Researcher: The target is metallothionein: MEIKLESIITCPNCGHKKEEIMPTNACQYFYECEKCKTMLKPLEGDCCVYCSYGSVKCPPIQEGAKCC
The starting antibody Fv is: VH: QVQLLESGGKLVKPGGSLRLSCAASGFTFSSNTMIWIRQAPGKGLEWISYIIPSPNEAIYADSLMGRFTISRDNAKNSLYLQMNSLRTEDTAVYYCARDKKLNGRHLSELIDYGHWGQGTLVTVSS VL: DIVMTQSPLSLPVTPGEPASISCRSSQSLVKPNVITSLEWYLQKPGQSPQLLIYLVSNRASGVPDRFSGSGSGTDFTLKISRVEAEDAGVYYCMQILDGQYTFGGGTKVEIK

Here is the predicted structure of the unmutated complex.
Amino acid sequence: MEIKLESIITCPNCGHKKEEIMPTNACQYFYECEKCKTMLKPLEGDCCVYCSYGSVKCPPIQEGAKCC
Amino acid sequence: QVQLLESGGKLVKPGGSLRLSCAASGFTFSSNTMIWIRQAPGKGLEWISYIIPSPNEAIYADSLMGRFTISRDNAKNSLYLQMNSLRTEDTAVYYCARDKKLNGRHLSELIDYGHWGQGTLVTVSS
Amino acid sequence: DIVMTQSPLSLPVTPGEPASISCRSSQSLVKPNVITSLEWYLQKPGQSPQLLIYLVSNRASGVPDRFSGSGSGTDFTLKISRVEAEDAGVYYCMQILDGQYTFGGGTKVEIK
Repeated sequence: MEIKLESIITCPNCGHKKEEIMPTNACQYFYECEKCKTMLKPLEGDCCVYCSYGSVKCPPIQEGAKCC
Repeated sequence: QVQLLESGGKLVKPGGSLRLSCAASGFTFSSNTMIWIRQAPGKGLEWISYIIPSPNEAIYADSLMGRFTISRDNAKNSLYLQMNSLRTEDTAVYYCARDKKLNGRHLSELIDYGHWGQGTLVTVSS
Repeated sequence: DIVMTQSPLSLPVTPGEPASISCRSSQSLVKPNVITSLEWYLQKPGQSPQLLIYLVSNRASGVPDRFSGSGSGTDFTLKISRVEAEDAGVYYCMQILDGQYTFGGGTKVEIK
């Protein structure tokens, strides 16, 4: 299964969407929405912001590993 | 090395207009949020606006009532502030700043702590 | 609109003694699943402001460990455990909520 590196993250506060290139060797826990400047963390039970707010899960989760 | 150099500050009369510039170097200008902040003489800091890299959208302090316009020219690595209908209370040093950027893995891994220019003085007086 | 109120306005300090600066917001800065964005800046005489603390309690690179930030809700504090001569200047808190940046009025720290 090919690992997807691109994700469209949607800010839950303002709805701003941005395509990001996700890190391949780490989970991103902190994300600042570039529009409203809200500093996001994952929803309870998720270990990275892309799993919570992105169009695809972060690469470590796609590979079946634990985050971080 | 990150450098931000503001210019264009001068004496203007009330009701006048002025355009400030900020020349940027030492980083990928087009991918960073850029900010204007001002400081009236002997007073505190006041945020004016920022402009995000995609889709080049501007956000303004609610208090400015549409008199100021932020813009950027990525080909010239330059940030601008157009100020119209100037008032004496707009007298201040105007700072250009690059916003901080968080690495996103650990709080201690902030990859940019931001950077402020030296400022340019705008004086609005009769 | 959020108002940030700092106290004291002026703080003369003997070198080697602790200092404490308070910052209070007019409304709570807490939101679910959001990290509170509260920063502290130092503006040394004749210089541009420099970031000391971000996200309430995290020291920026190169900031000595004698600086610490704390707080939640509406009340935030910057502490300097042992003030040094180089710490003189004006300290500002700043909040970011919904794309609006608001600075406190500043606290001038003077070394006696």
How does it sit?

Modeller: All structures and binding changes here are model predictions, not observations. Numbering runs sequentially along each chain; residues without VH or VL are the target's. CDR-H2 covers loop residues Glu34 and Lys35. VH Asp99 and VH Lys100 form salt bridges with strand residues Lys37 and Glu32, while CDR-H3 and CDR-L1 share the hydrophobic Phe30 and Met39. Both CDR-L1 and CDR-L3 hydrogen-bond to Asn13. This design is our first reference.

Researcher: Is VH Lys100 to His deleterious to binding?

Modeller: No, it is predicted to be neutral. Histidine only grazes Glu32, so this CDR-H3 salt bridge seems dispensable. The reference stays.

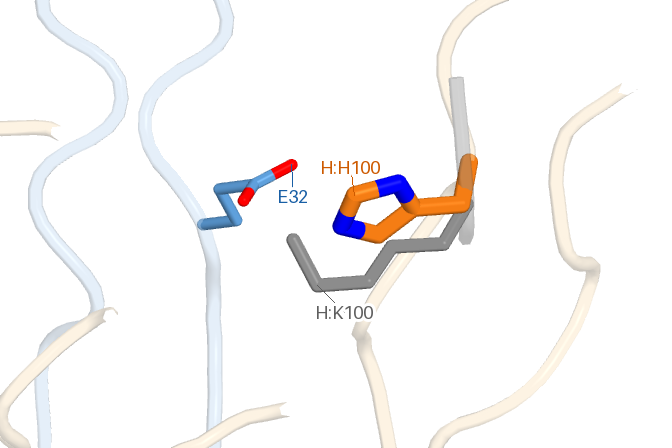
VH Lys100 to His beside Glu32, with the old side chain gray, the new orange and the target blue. Dashes in these pictures mark polar contacts in a single prediction; the description keeps to bonds found in a majority of the models.

Researcher: Is the binder improved by VH Glu57 to Asp?

Modeller: It appears not; predicted binding is unchanged. The shorter acid in CDR-H2 stops packing against Lys35 but keeps their salt bridge. Glutamate stays.

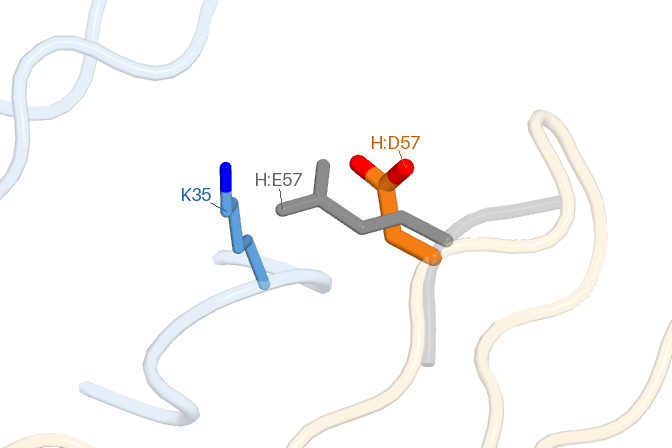
VH Glu57 to Asp beside Lys35.

Researcher: Should VH Tyr50 to Lys go into affinity maturation?

Modeller: It is optional; predicted binding is unaffected. Lysine keeps tyrosine's contacts with Lys35 and trades packing on Lys37 for a hydrogen bond to Glu34's backbone. Gains and losses elsewhere may cancel. Tyrosine stays.

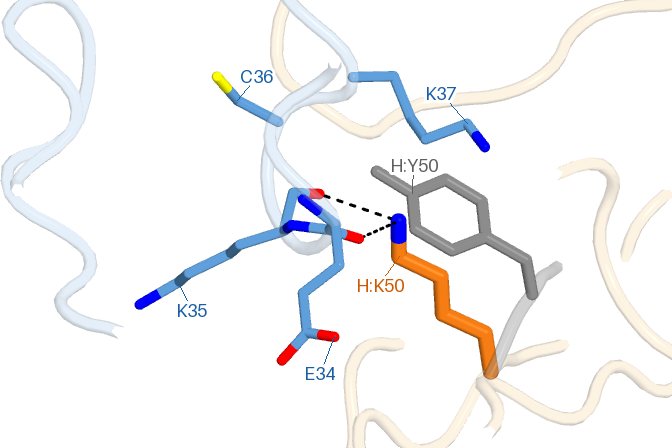
VH Tyr50 to Lys with Glu34, Lys35 and Lys37.

Researcher: I'm considering ordering VL Tyr101 to Gly. Does it bind better or worse than the reference?

Modeller: Neither, by prediction. Removing this CDR-L3 ring ends its packing against Lys37, apparently at little cost. The reference stands.

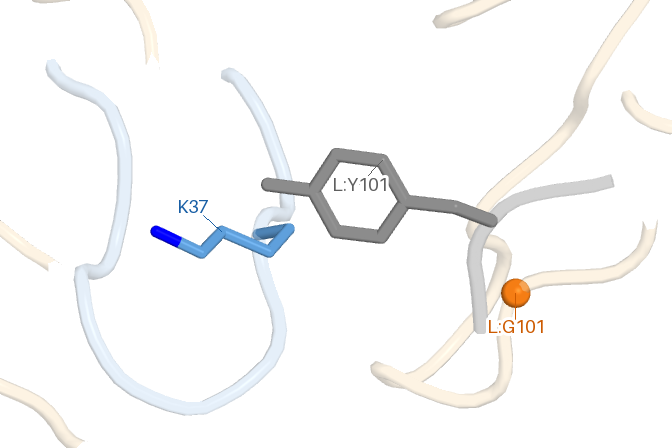
VL Tyr101 to Gly near Lys37.

Researcher: Does VH Thr33 to Gln with VL Thr36 to Ile make a better binder?

Modeller: No, it is modelled on par with the reference, which stays. Glutamine in CDR-H1 keeps the hydrogen bond to Lys37 and adds packing, while CDR-H2 loses some. Neither residue at VL 36 steadily touches the target.

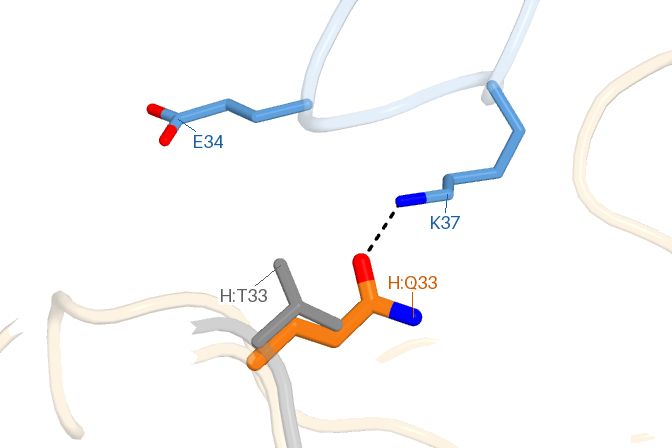
VH Thr33 to Gln with Glu34 and Lys37.

Researcher: Is VH Ile52 to Val with VL Tyr101 to Arg deleterious?

Modeller: No, the pair is predicted to be neutral. Valine in CDR-H2 keeps Glu34 but loses Lys35, and arginine hardly meets Lys37. Even the salt bridge from VH Asp99 goes, perhaps offset by new contacts elsewhere. Neither substitution is kept.

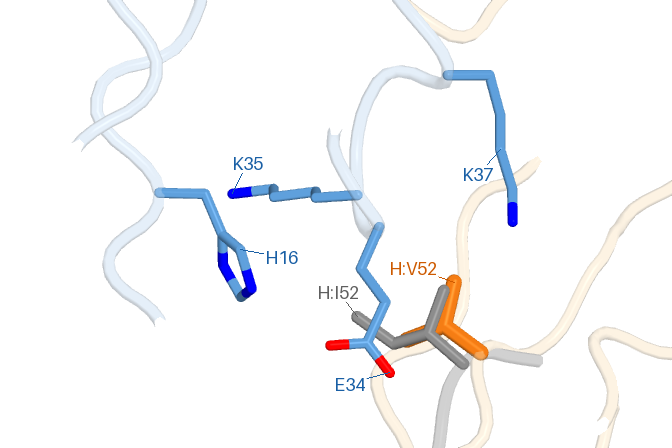
VH Ile52 to Val with Glu34, Lys35 and Lys37.

Researcher: Is the binder improved by VL Tyr101 to Asn?

Modeller: It appears not; the prediction hardly moves. Asparagine, like glycine, gives up the Lys37 contact, again suggesting the ring contributes little. Tyrosine stays.

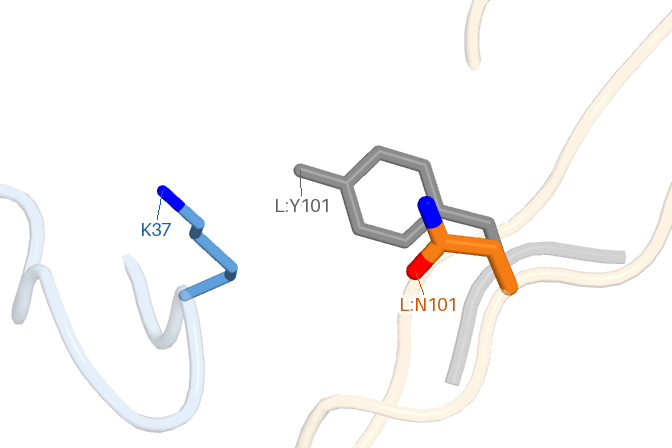
VL Tyr101 to Asn near Lys37.

Researcher: Should VH Gly104 to Lys go into maturation?

Modeller: It is optional, with no change expected. This CDR-H3 glycine bonds backbone to backbone with Tyr29 and Phe30. Lysine keeps the Phe30 bond and lies against Gln28, so a flexible side chain seems to fit. The reference stands.

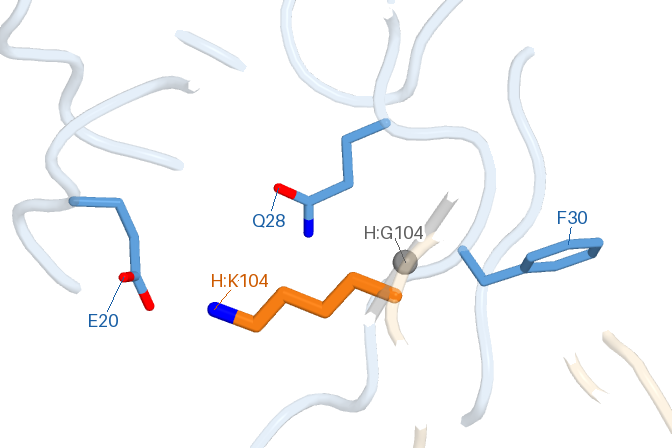
VH Gly104 to Lys with Gln28 and Phe30.

Researcher: Would VH Leu102 to Val bind better or worse?

Modeller: Better; predicted binding improves, and this becomes the reference. Both residues pack against Met39, so the contacts don't explain the gain. The shorter, branched valine may fit more easily or steady CDR-H3.

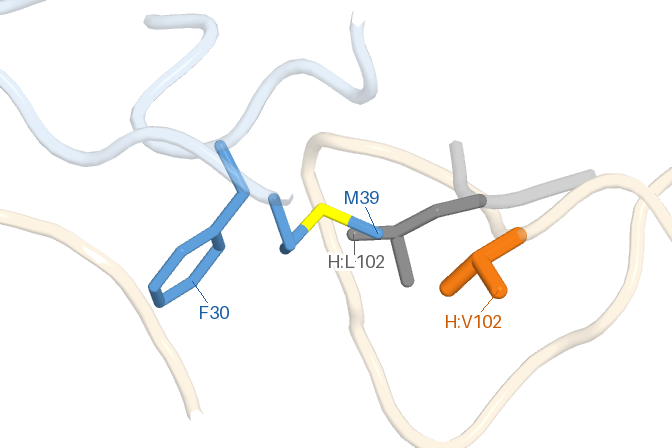
VH Leu102 to Val with Phe30 and Met39.

Researcher: Is the VL Asp98 to Asn version a better binder?

Modeller: No, they are computed to be on par. Acid and amide both hydrogen-bond to Asn13, so this CDR-L3 position seems not to need a charge. Aspartate stays.

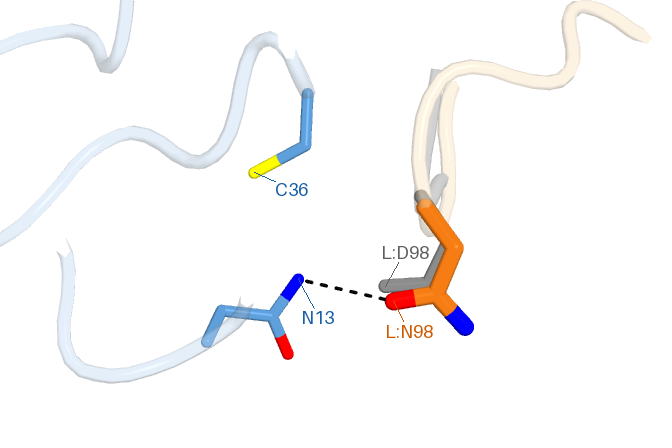
VL Asp98 to Asn with Asn13 and Cys36.

Researcher: Is VH Arg105 to Gln with VL Gly99 to Leu deleterious?

Modeller: Yes, the pair is predicted to weaken binding and is dropped. Arginine lay against Ala26 and Gln28, whereas glutamine just brushes Ala26. Leucine packs on Lys35 and Cys36 but loses glycine's backbone bond to Cys36, and neighbouring VL Asp98 releases Asn13. Either substitution could be responsible.

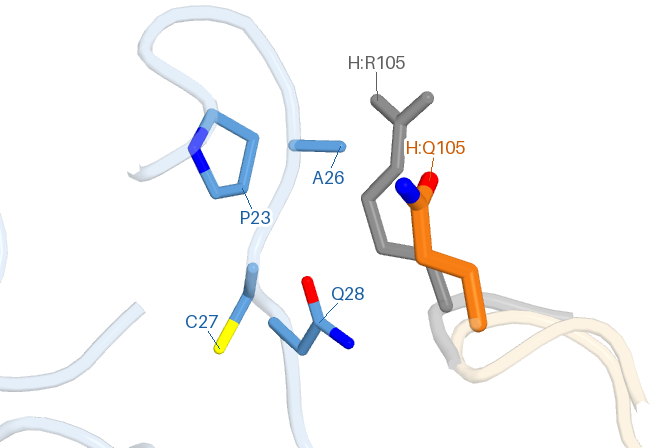
VH Arg105 to Gln with Ala26 and Gln28.

Researcher: Is the binder improved by VH Asp99 to Tyr with VH Leu107 to Ile?

Modeller: It appears not; predicted binding worsens, so the reference stays. Tyrosine replaces the Lys37 salt bridge and an awkward like-charge approach to Glu32 with packing on both and a hydrogen bond to Glu32. Isoleucine still meets Phe30. Packing lost elsewhere on Lys35, Lys37 and Lys41 may matter, but neither substitution is isolated.

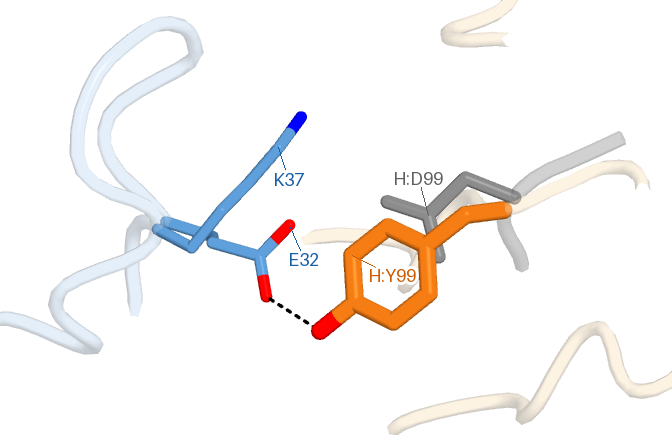
VH Asp99 to Tyr with Glu32 and Lys37.

Researcher: Should VH Gly104 to Val with VL Ile35 to Val go into maturation?

Modeller: Yes; the pair boosts predicted binding and joins the reference. VH Val104 packs on Phe30 and Met39, where glycine offered only a backbone bond to Phe30. VL Val35 keeps isoleucine's packing on Phe30, Met39 and Lys41 and its backbone bond to Met39. Fuller hydrophobic cover may help, though the credit cannot be divided.

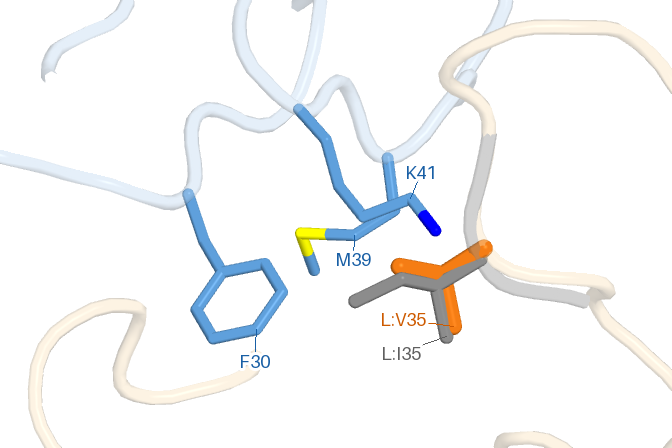
VL Ile35 to Val with Phe30, Met39 and Lys41.

Researcher: If I order VH Val102 to Asp, should I expect better or worse binding?

Modeller: Far worse, by prediction. Valine rests on Met39, while aspartate makes no lasting target contact. A carboxylate probably suits this hydrophobic patch poorly, especially with acidic Glu32 nearby. Valine stays.

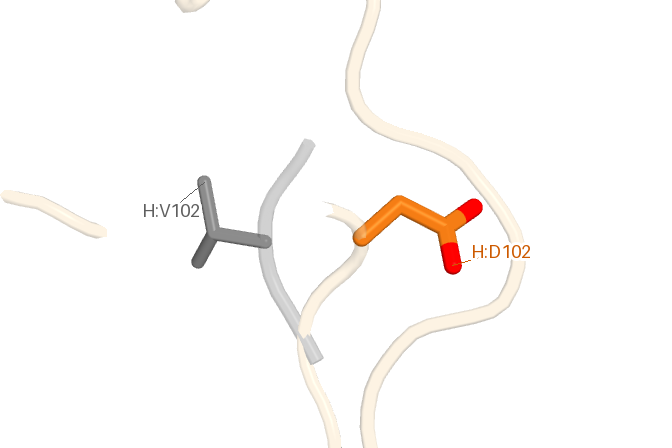
VH Val102 to Asp, with the old binder laid onto the new pose and no target residue close enough to draw.

Researcher: Is the VH Ile52 to His version a better binder?

Modeller: No, it is predicted to be much poorer and is dropped. Histidine keeps Glu34 and loses Lys35, but so did valine in a neutral pair. The polar ring may instead shift the fit: VH Glu57 comes close to like-charged Glu34, and VH Val102 leaves Met39.

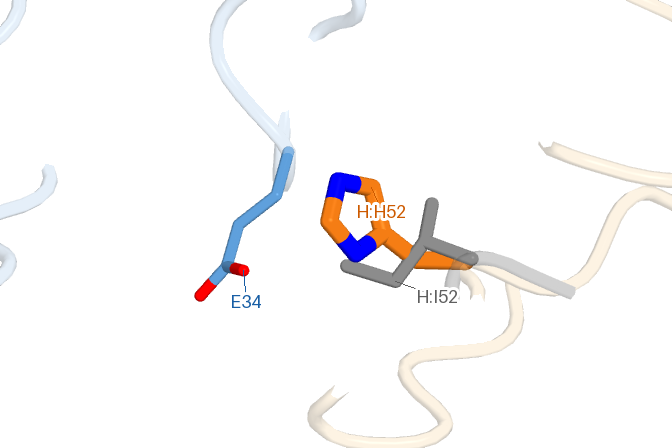
VH Ile52 to His beside Glu34, with the old binder laid onto the new pose.

Researcher: Is VL Leu55 to Tyr deleterious?

Modeller: No, it is modelled as neutral. In this reference the CDR-L2 leucine only skims Met39. Tyrosine packs against it, but VH Val102 loses that contact, possibly an even trade. Leucine stays.

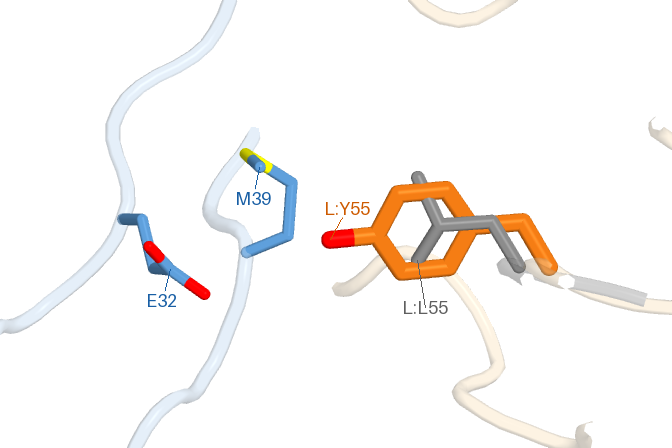
VL Leu55 to Tyr with Glu32 and Met39.

Researcher: Is the binder improved by VH Ile59 to Val with VH Gly114 to Val?

Modeller: It appears so; predicted binding rises, making this the reference. VH 59 only grazes Lys35 either way, and VH 114 in CDR-H3 has no steady target contact, so any effect is probably indirect. VH Tyr50 replaces VH Glu57 in packing on Lys35, and VH Arg105 gains a hydrogen bond to Cys68's backbone.

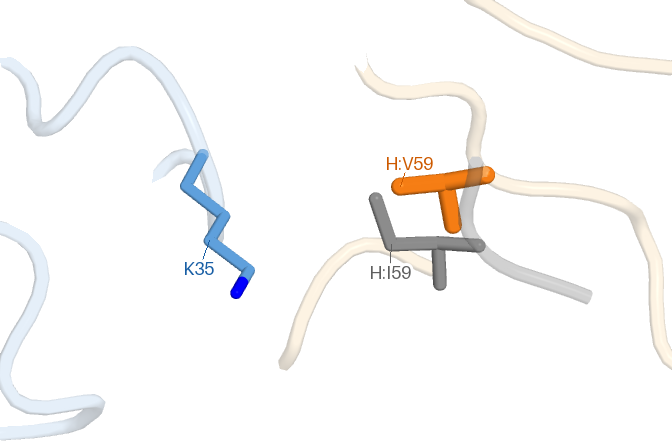
VH Ile59 to Val near Lys35.

Researcher: Should VH Val104 to Tyr go into maturation?

Modeller: No; it undermines predicted binding. In this reference valine packs on Phe30 and bonds backbone to backbone with Tyr29 and Phe30. Tyrosine merely brushes Gln28 and Phe30, and VH Asp99 loses its salt bridge. Since flexible lysine was tolerated earlier, the broad, rigid ring may be the problem. Valine stays.

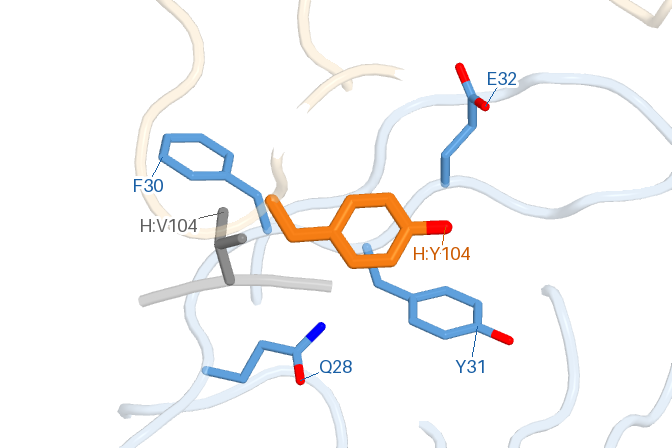
VH Val104 to Tyr with Gln28, Phe30, Tyr31 and Glu32.

Researcher: Which design is best overall?

Modeller: The one with valine at VH 59, 102, 104 and 114 and at VL 35. It is predicted to bind far better than the start, with a confidently modelled interface: VH: QVQLLESGGKLVKPGGSLRLSCAASGFTFSSNTMIWIRQAPGKGLEWISYIIPSPNEAVYADSLMGRFTISRDNAKNSLYLQMNSLRTEDTAVYYCARDKKVNVRHLSELIDYVHWGQGTLVTVSS VL: DIVMTQSPLSLPVTPGEPASISCRSSQSLVKPNVVTSLEWYLQKPGQSPQLLIYLVSNRASGVPDRFSGSGSGTDFTLKISRVEAEDAGVYYCMQILDGQYTFGGGTKVEIK

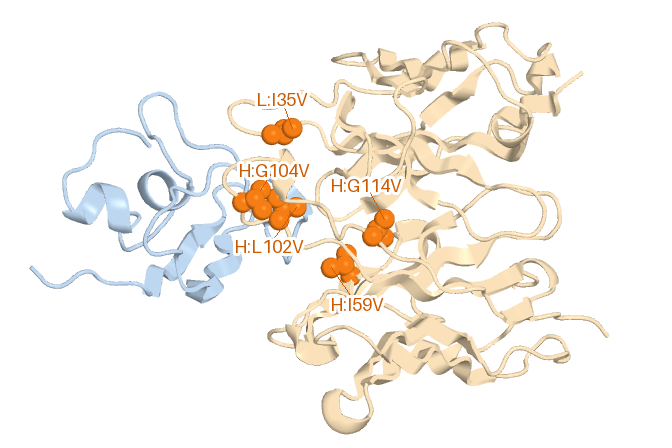
The final complex, with the target pale blue, the binder pale orange and the changed side chains as orange spheres.

Researcher: What does this target want from a binder?

Modeller: The predictions favor compact hydrophobic side chains around Phe30 and Met39: valine at VH 102 and, introduced together, at VH 104 and VL 35. These three also pair their backbones with the target, at Glu32, Tyr29 and Phe30, and Met39 respectively. Beside Glu34 and Lys35, they favor an aliphatic residue at VH 52. The valines at VH 59 and 114 are supported only as a pair.

Polar contacts look more forgiving: either acid serves at VH 57, acid or amide at VL 98, and VH 50, VH 100 and VL 101 tolerate the replacements tried alone.

The predictions argue most strongly against aspartate at VH 102 and histidine at VH 52, and also against tyrosine at VH 104. They tentatively favor keeping VH Asp99, VH Arg105, VH Leu107 and VL Gly99, whose replacements fared worse but came only in pairs.